Researcher: The target is an ester cyclase from Chloroflexota: MAPGRGRKMSKENKDIVRRFLTELQNNKNLEIINELVSDDFVGHTAEIRGTAELKKVVGDNLSAFPVATITIEAQASEDDLVFTRYTTEGVHEGVYRGVAPTMEPVSYTVDTIHHLAGGKITEGWRIVDRLDIVHQIGAVT

The starting binder is a nanobody: QVQLVESGGGLVQPGRSLRLSCAASGYTLSNKWVAWYRQAPGKQRELVASIFSGGSTYYADSVKGRFTISRDNGKNTVYLQMNSLKPEDTAVYYCNVVRDNYWGQGTQVTVSS

Backbone model:
């Protein structure tokens, strides 16, 4: 009972995060945040509070790399946490951290952790090497 | 050793089609980000199309709707189908493996009356 139920819930949580990331990043669907993210969301890495701030942060990144696509490399779960490693590939077509579009290709790995409760994402952590991205677009030599 | 060999270029009249091929040896193109670039005389090299590692595609605005990038893993080859060719498409076309920065020698495409 409990082991089978816990295994089923962990798969459901992984599927929710997979759907969140792919809808958001591959389909550019910011409205997925309203469906899958809790109103009281906390993004720890960038100190995001709530879904409105999350939409702004994600929207700015999407505008810099509008055709970017992710490939999920691995997922794991423990309790209510989901760990995801994915690779982003895209073209620098908009302003990124003050850098005007260069049309340079970028490829980088992102590691995320998401906490879920009641089928919704409530907390997030995101690790990415932003200096590496700036180097790839030719803004730092 | 890694080699990328582009082929399929040539001289064609406006409105006609060409299919470029990028065949790899010593390297497997499946699940790789492969791109086509072009360079016209006196101009900077520009990105034309990409096929990303997961199979999604990108096209420059100047070629959207006319060009199609695809991959045949069985032949270890990436293609660029170029339809409705215009004189401004005249360039040397290069195949590139983006992450590993491998380039082919290029193939000339000339669109002229």
């Amino acid at each position: 009972m409990a082991p089978g139920r816990g295994r089923k819930m962990s798969k459901e949580n992984k599927d929710i995060v997979r759907r969140f990331l792919t809808e958001l990043q591959n389909n550019k669907n910011l409205e997925i945040i309203n469906e899958l993210v809790s109103d009281d969301f906390v993004g720890h890495t960038a100190e995001i509070r709530g879904t409105a701030e999350l939409k702004k942060v994600v929207g700015d990144n999407l505008s810099a790399f509008p055709v970017a696509t992710i490939t999920i490399e691995a997922q794991a779960s423990e309790d209510d946490l989901v760990f995801t490693r994915y690779t982003t590939e895209g073209v620098h077509e908009g302003v990124y951290r003050g850098v005007a579009p260069t049309m340079e290709p970028v490829s980088y790995t992102v590691d995320t952790i998401h906490h879920l409760a009641g089928g919704k994402i409530t907390e997030g952590w995101r690790i990415v090497d932003r200096l590496d991205i700036v180097h790839q677009i030719g803004a730092v030599t | 050793q890694v080699q990328l060999v582009e082929s399929g270029g040539g001289l064609v009249q406006p409105g006609r089609s060409l299919r470029l091929s990028c065949a790899a040896s010593g390297y497997t193109l499946s699940n790789k980000w492969v791109a086509w670039y072009r360079q016209a005389p006196g101009k900077q090299r520009e990105l034309v199309a990409s096929i990303f590692s997961g199979g999604s595609t990108y096209y420059a605005d100047s070629v959207k709707g006319r060009f199609t990038i695809s991959r045949d893993n069985g032949k270890n080859t990436v293609y660029l189908q170029m339809n409705s060719l215009k004189p401004e498409d005249t360039a040397v076309y290069y195949c590139n493996v983006v992450r590993d920065n491998y380039w082919g020698q290029g193939t000339q495409v000339t669109v002229s009356s």

How does it sit?

Modeller: It lies across the target's strands and neighbouring loops. In CDR1, Trp33 covers target Glu89, Gly90 and Pro105 through Ser107. In CDR2, Phe52 rests on target Thr69, Glu89 and Gly90, Ser53 and Ser56 hydrogen-bond to target Glu89 and Thr69 respectively, and Tyr58 meets target Val67, Val91 and Glu93. Framework Leu47 touches target Val91, while CDR3's Val98 and Arg99 reach target Pro105 and Ser107. Numbering is sequential along each chain. All structures and binding effects here are computed and would need experiments to confirm them.

Researcher: Does Trp33Asn+Gly54Val favour or disfavour binding?

Modeller: It is predicted to favour binding. Asn33 keeps only target Glu89, while Val54 settles against target Thr71. Framework Tyr37 gains a hydrogen bond to target Glu104 and joins Leu47 against target Pro105. Removing the bulky indole may let the framework approach, but neither mutation can be credited alone. The pair becomes the baseline.

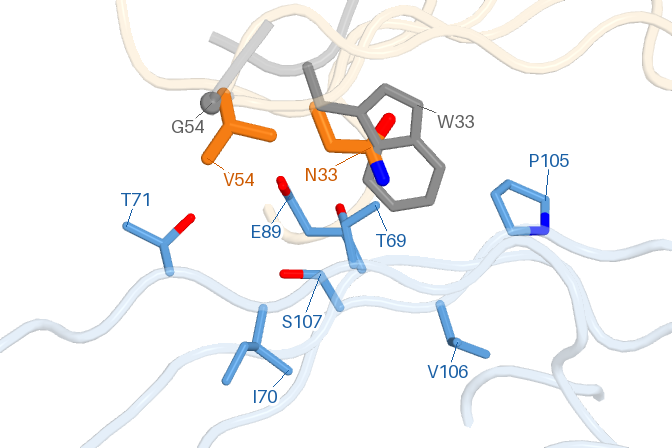
Trp33Asn+Gly54Val near target Thr71, Glu89 and Pro105, with old side chains gray, new ones orange and target residues blue. The close-ups each come from a single predicted structure, whose polar contacts are dashed; the description keeps to bonds found in a majority of the models.

Researcher: How would Ser53Thr fare against that baseline?

Modeller: Likely on par. Threonine keeps both hydrogen bonds to target Glu89, and its extra packing there brings no evident gain. Ser53 stays.

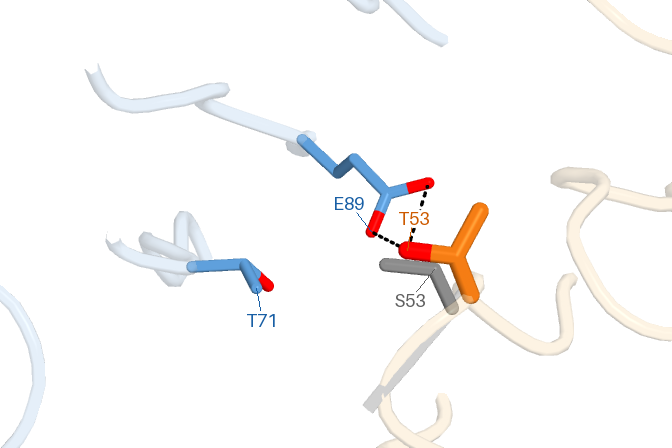
Ser53Thr beside target Thr71 and Glu89.

Researcher: What does Tyr58Ile+Val98Pro do to binding strength?

Modeller: Predicted strength drops sharply, and no reliable binding arrangement emerges. Tyr58 spans target Val67, Val91 and Glu93, and Val98 touches target Pro105 and Val106, so either substitution could be responsible.

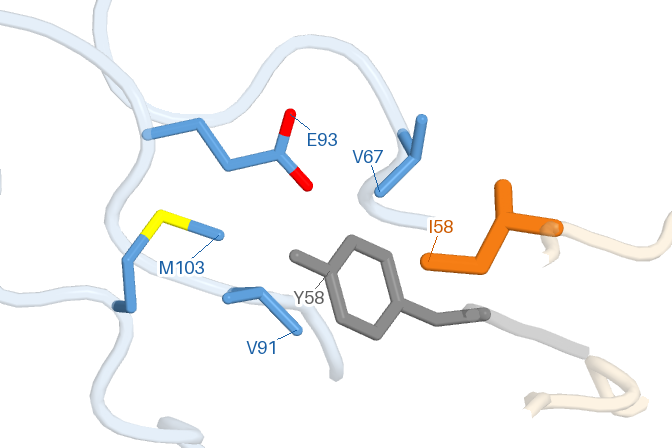
Tyr58Ile near target Val67, Val91 and Glu93.

Researcher: Is Ser56Tyr a tighter or looser binder?

Modeller: Much looser in the prediction, with no dependable placement. The baseline's Ser56 only grazes target Thr69, so lost contacts hardly explain it. A rigid ring may not fit.

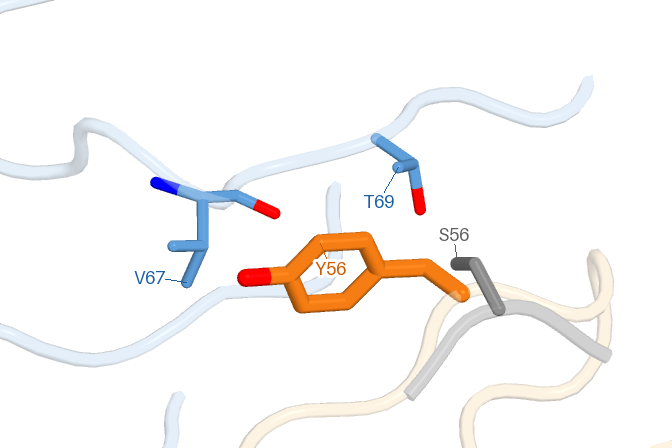
Ser56Tyr laid onto the baseline pose, near target Val67 and Thr69.

Researcher: Is Phe52Leu better, worse or the same?

Modeller: Far worse, as modelled, and its position on the target is uncertain. Phe52 lies over target Glu89 and Gly90. Glycine leaves the backbone exposed, which probably suits a flat ring better than branched leucine.

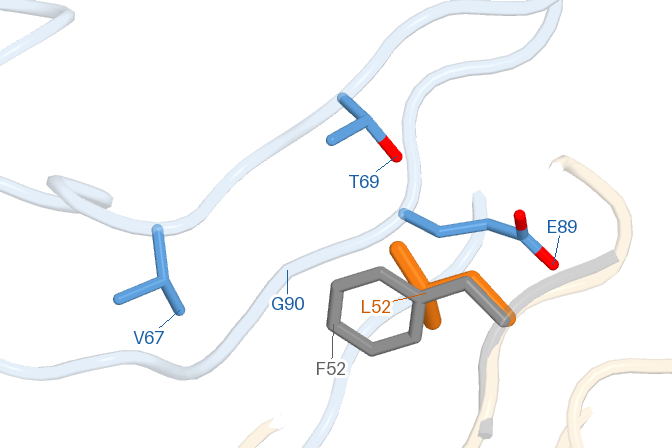
Phe52Leu laid onto the baseline pose, near target Thr69, Glu89 and Gly90.

Researcher: Does Ser53Asp help or hinder binding?

Modeller: It is expected to hinder it severely, leaving no convincing complex. Aspartate replaces a hydroxyl that bonds to target Glu89 with a negative charge, which plausibly repels that glutamate.

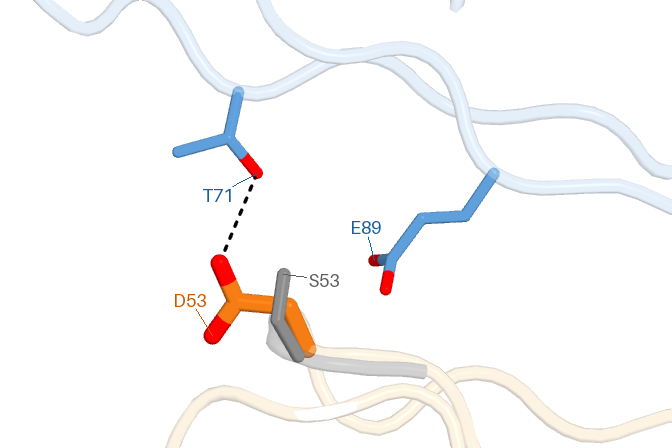
Ser53Asp beside target Thr71 and Glu89.

Researcher: How would the binder fare with Tyr58Ile alone?

Modeller: Likely far worse, again without a trustworthy arrangement. This mutation suffices for a large loss, leaving Val98Pro's effect unknown. Isoleucine presumably cannot match the ring's reach across target Val67, Val91 and Glu93.

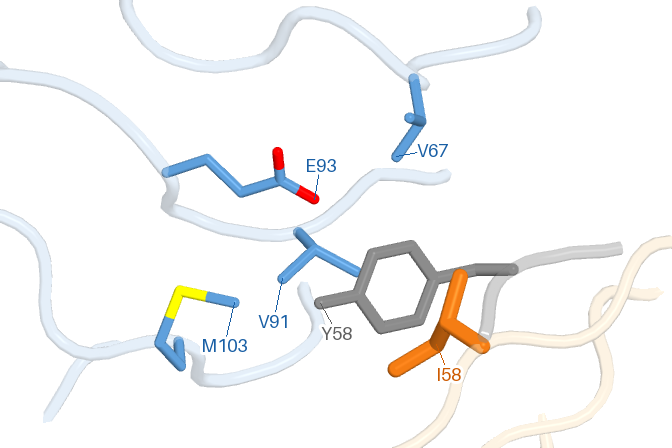
Tyr58Ile near target Val67, Val91, Glu93 and Met103.

Researcher: What impact does Asn33His have?

Modeller: Computed binding strength is essentially unaffected. Histidine keeps target Glu89, adds target Pro105 and hydrogen-bonds to the backbone of target Val106. The contacts don't explain why this earns nothing, and Asn33 stays.

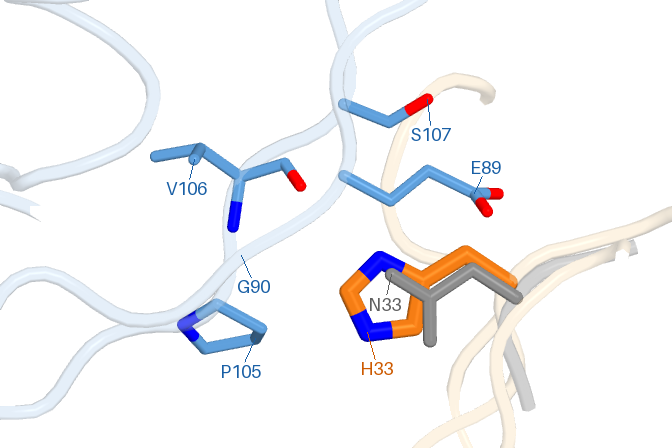
Asn33His near target Glu89, Pro105 and Val106.

Researcher: Is Ser56Lys tighter or looser?

Modeller: Tighter, by prediction. Where serine only brushes target Thr69, lysine lies against it and hydrogen-bonds to the backbone of target Val67. The binder's Asn33 also gains a hydrogen bond to target Glu89. These gains apparently outweigh the like charge of nearby target Lys28, and Lys56 joins the baseline.

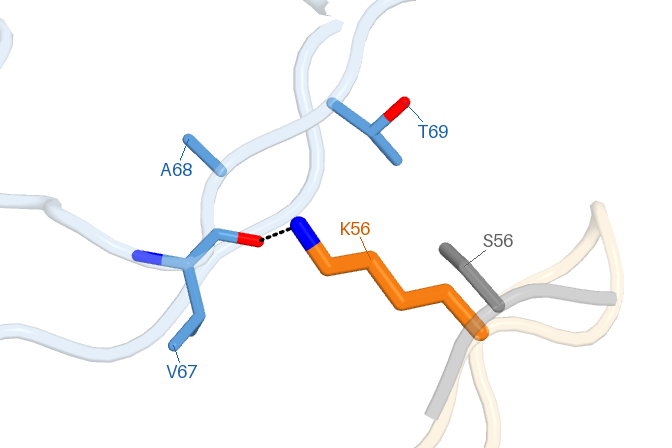
Ser56Lys beside target Val67, Ala68 and Thr69.

Researcher: Is Phe52Ile+Lys56Asp better, worse or the same?

Modeller: It is predicted to be far worse, with no credible placement. The ring over target Glu89 and Gly90 goes, and aspartate cannot donate lysine's hydrogen bond to the backbone of target Val67. Either could matter.

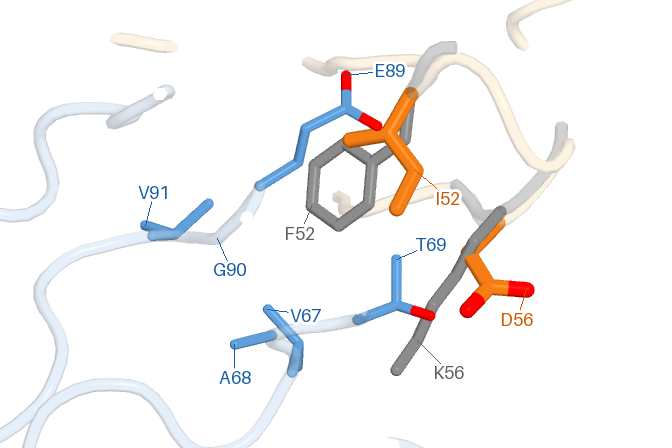
Phe52Ile+Lys56Asp laid onto the baseline pose, near target Val67, Thr69, Glu89 and Gly90.

Researcher: Does Asn33Met favour or disfavour binding?

Modeller: The prediction favours it. Methionine trades the hydrogen bond to target Glu89 for packing against that residue and target Pro105. The binder's Arg99 gains target Tyr108, though Leu47 loses target Val91. Histidine also reaches that proline, so the benefit may lie in methionine's flexible, nonpolar chain. Met33 is carried forward.

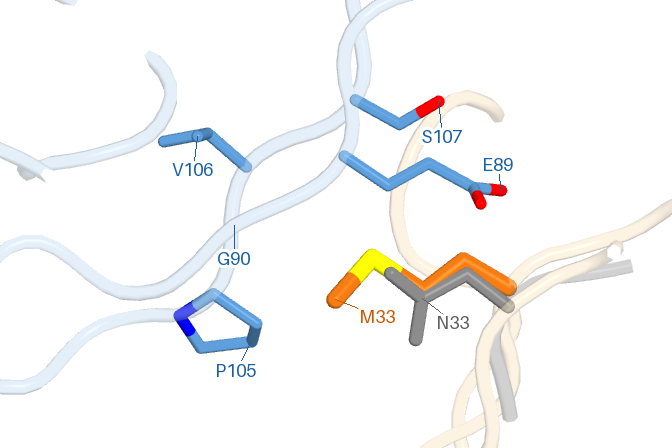
Asn33Met near target Glu89, Gly90 and Pro105.

Researcher: How would Tyr58Leu+Arg99Tyr fare?

Modeller: Likely far worse. Leu58 keeps only target Val91, losing target Val67 and the hydrogen bond to target Glu93. Tyr99 retains arginine's contacts with target Ser107, Tyr108 and Thr109 and adds target Thr87. Given Tyr58Ile, position 58 is the likelier cause, though this pair cannot establish that.

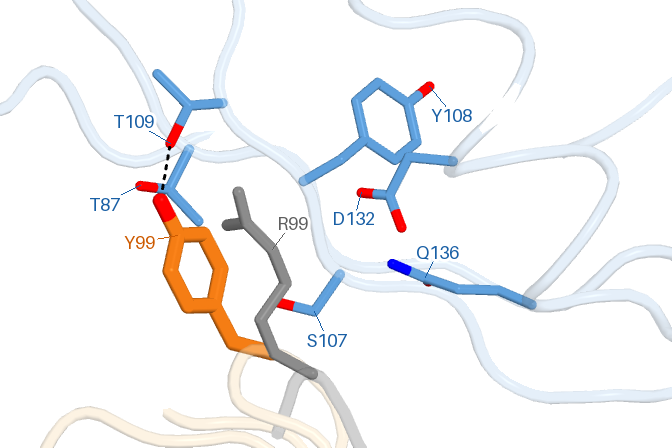
Arg99Tyr near target Thr87, Ser107, Tyr108 and Thr109.

Researcher: What does Phe52Tyr+Val98Ser do to binding strength?

Modeller: It lowers predicted strength greatly. Tyr52 keeps the ring's contacts, adds target Thr69 and hydrogen-bonds to the backbone of target Val67. Ser98, however, loses target Val106 and only skims target Pro105, while the binder's Arg99 loses target Tyr108. Weaker CDR3 packing is a plausible cause, but the added hydroxyl at position 52 could also contribute.

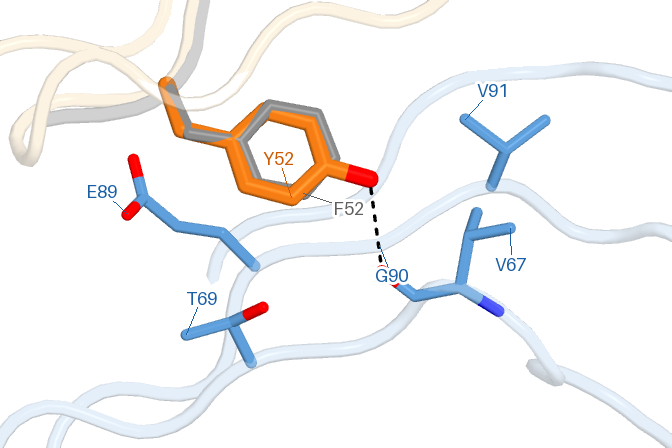
Phe52Tyr near target Val67, Thr69, Glu89 and Gly90.

Researcher: Is Val54Ala tighter or looser?

Modeller: Neither, as predicted affinity roughly matches the baseline. Both side chains only graze target Thr71 and Glu89 at this stage, so trimming probably costs little. The binder's Leu47 regains target Val91, but Val54 stays.

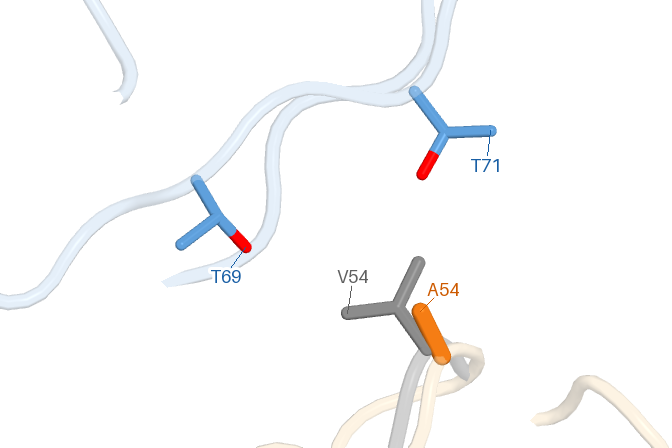
Val54Ala near target Thr69 and Thr71.

Researcher: Is Phe52Asn better, worse or the same?

Modeller: Far worse in the prediction. Asparagine hydrogen-bonds to target Thr69 and still touches target Glu89, but leaves target Gly90, and the binder's Tyr58 loses its hydrogen bond to target Glu93. As with leucine, the missing flat ring seems to be the problem.

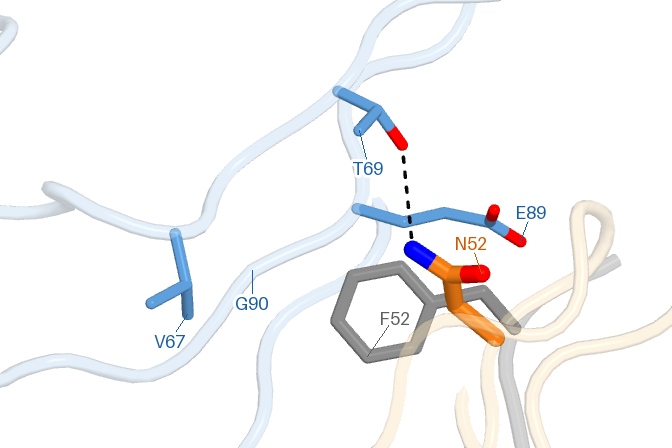
Phe52Asn near target Thr69, Glu89 and Gly90.

Researcher: Does Arg99Lys favour or disfavour binding?

Modeller: It is predicted to do neither. Arginine lies against target Ser107 and Tyr108 and hydrogen-bonds to target Thr109, whereas lysine makes only glancing contact there. Those interactions may therefore contribute little. Arg99 stays.

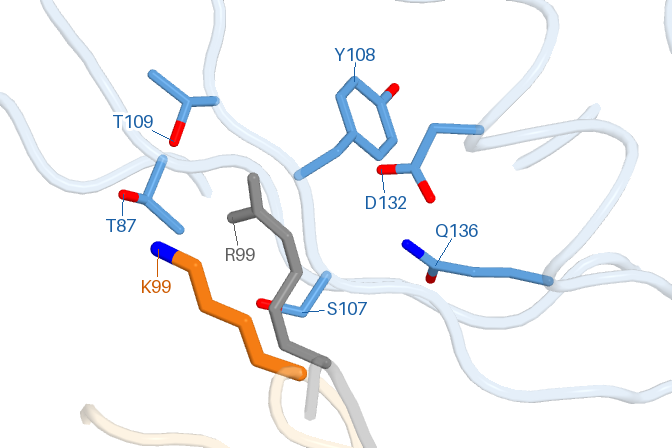
Arg99Lys near target Ser107, Tyr108 and Thr109.

Researcher: Which design comes out best?

Modeller: The one carrying Trp33Met+Gly54Val+Ser56Lys. It is predicted to bind far better than the start, with moderate confidence in its interface.

Its sequence is: QVQLVESGGGLVQPGRSLRLSCAASGYTLSNKMVAWYRQAPGKQRELVASIFSVGKTYYADSVKGRFTISRDNGKNTVYLQMNSLKPEDTAVYYCNVVRDNYWGQGTQVTVSS

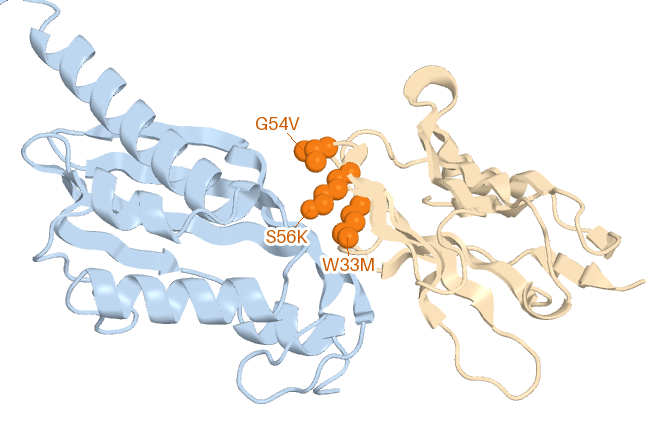
The whole final complex, with the target pale blue, the binder pale orange and side chains that differ from the start as orange spheres.

Researcher: What does this target want from a binder?

Modeller: The predictions favour a firm CDR2 core: the flat ring of Phe52 over target Glu89 and Gly90, a small hydroxyl side chain at 53 bonding to target Glu89, and Tyr58 spanning target Val67, Val91 and Glu93. They also favour lysine at 56, reaching the backbone of target Val67, and flexible, nonpolar methionine at 33, between target Glu89 and Pro105. The binder's Tyr37, Leu47 and Val98 surround that proline, though their individual contributions are unresolved. Position 54 tolerates valine or alanine, and position 99 arginine or lysine. The predictions argue against losing the ring at 52 or 58, putting tyrosine at 56, or placing a negative charge at 53 beside target Glu89.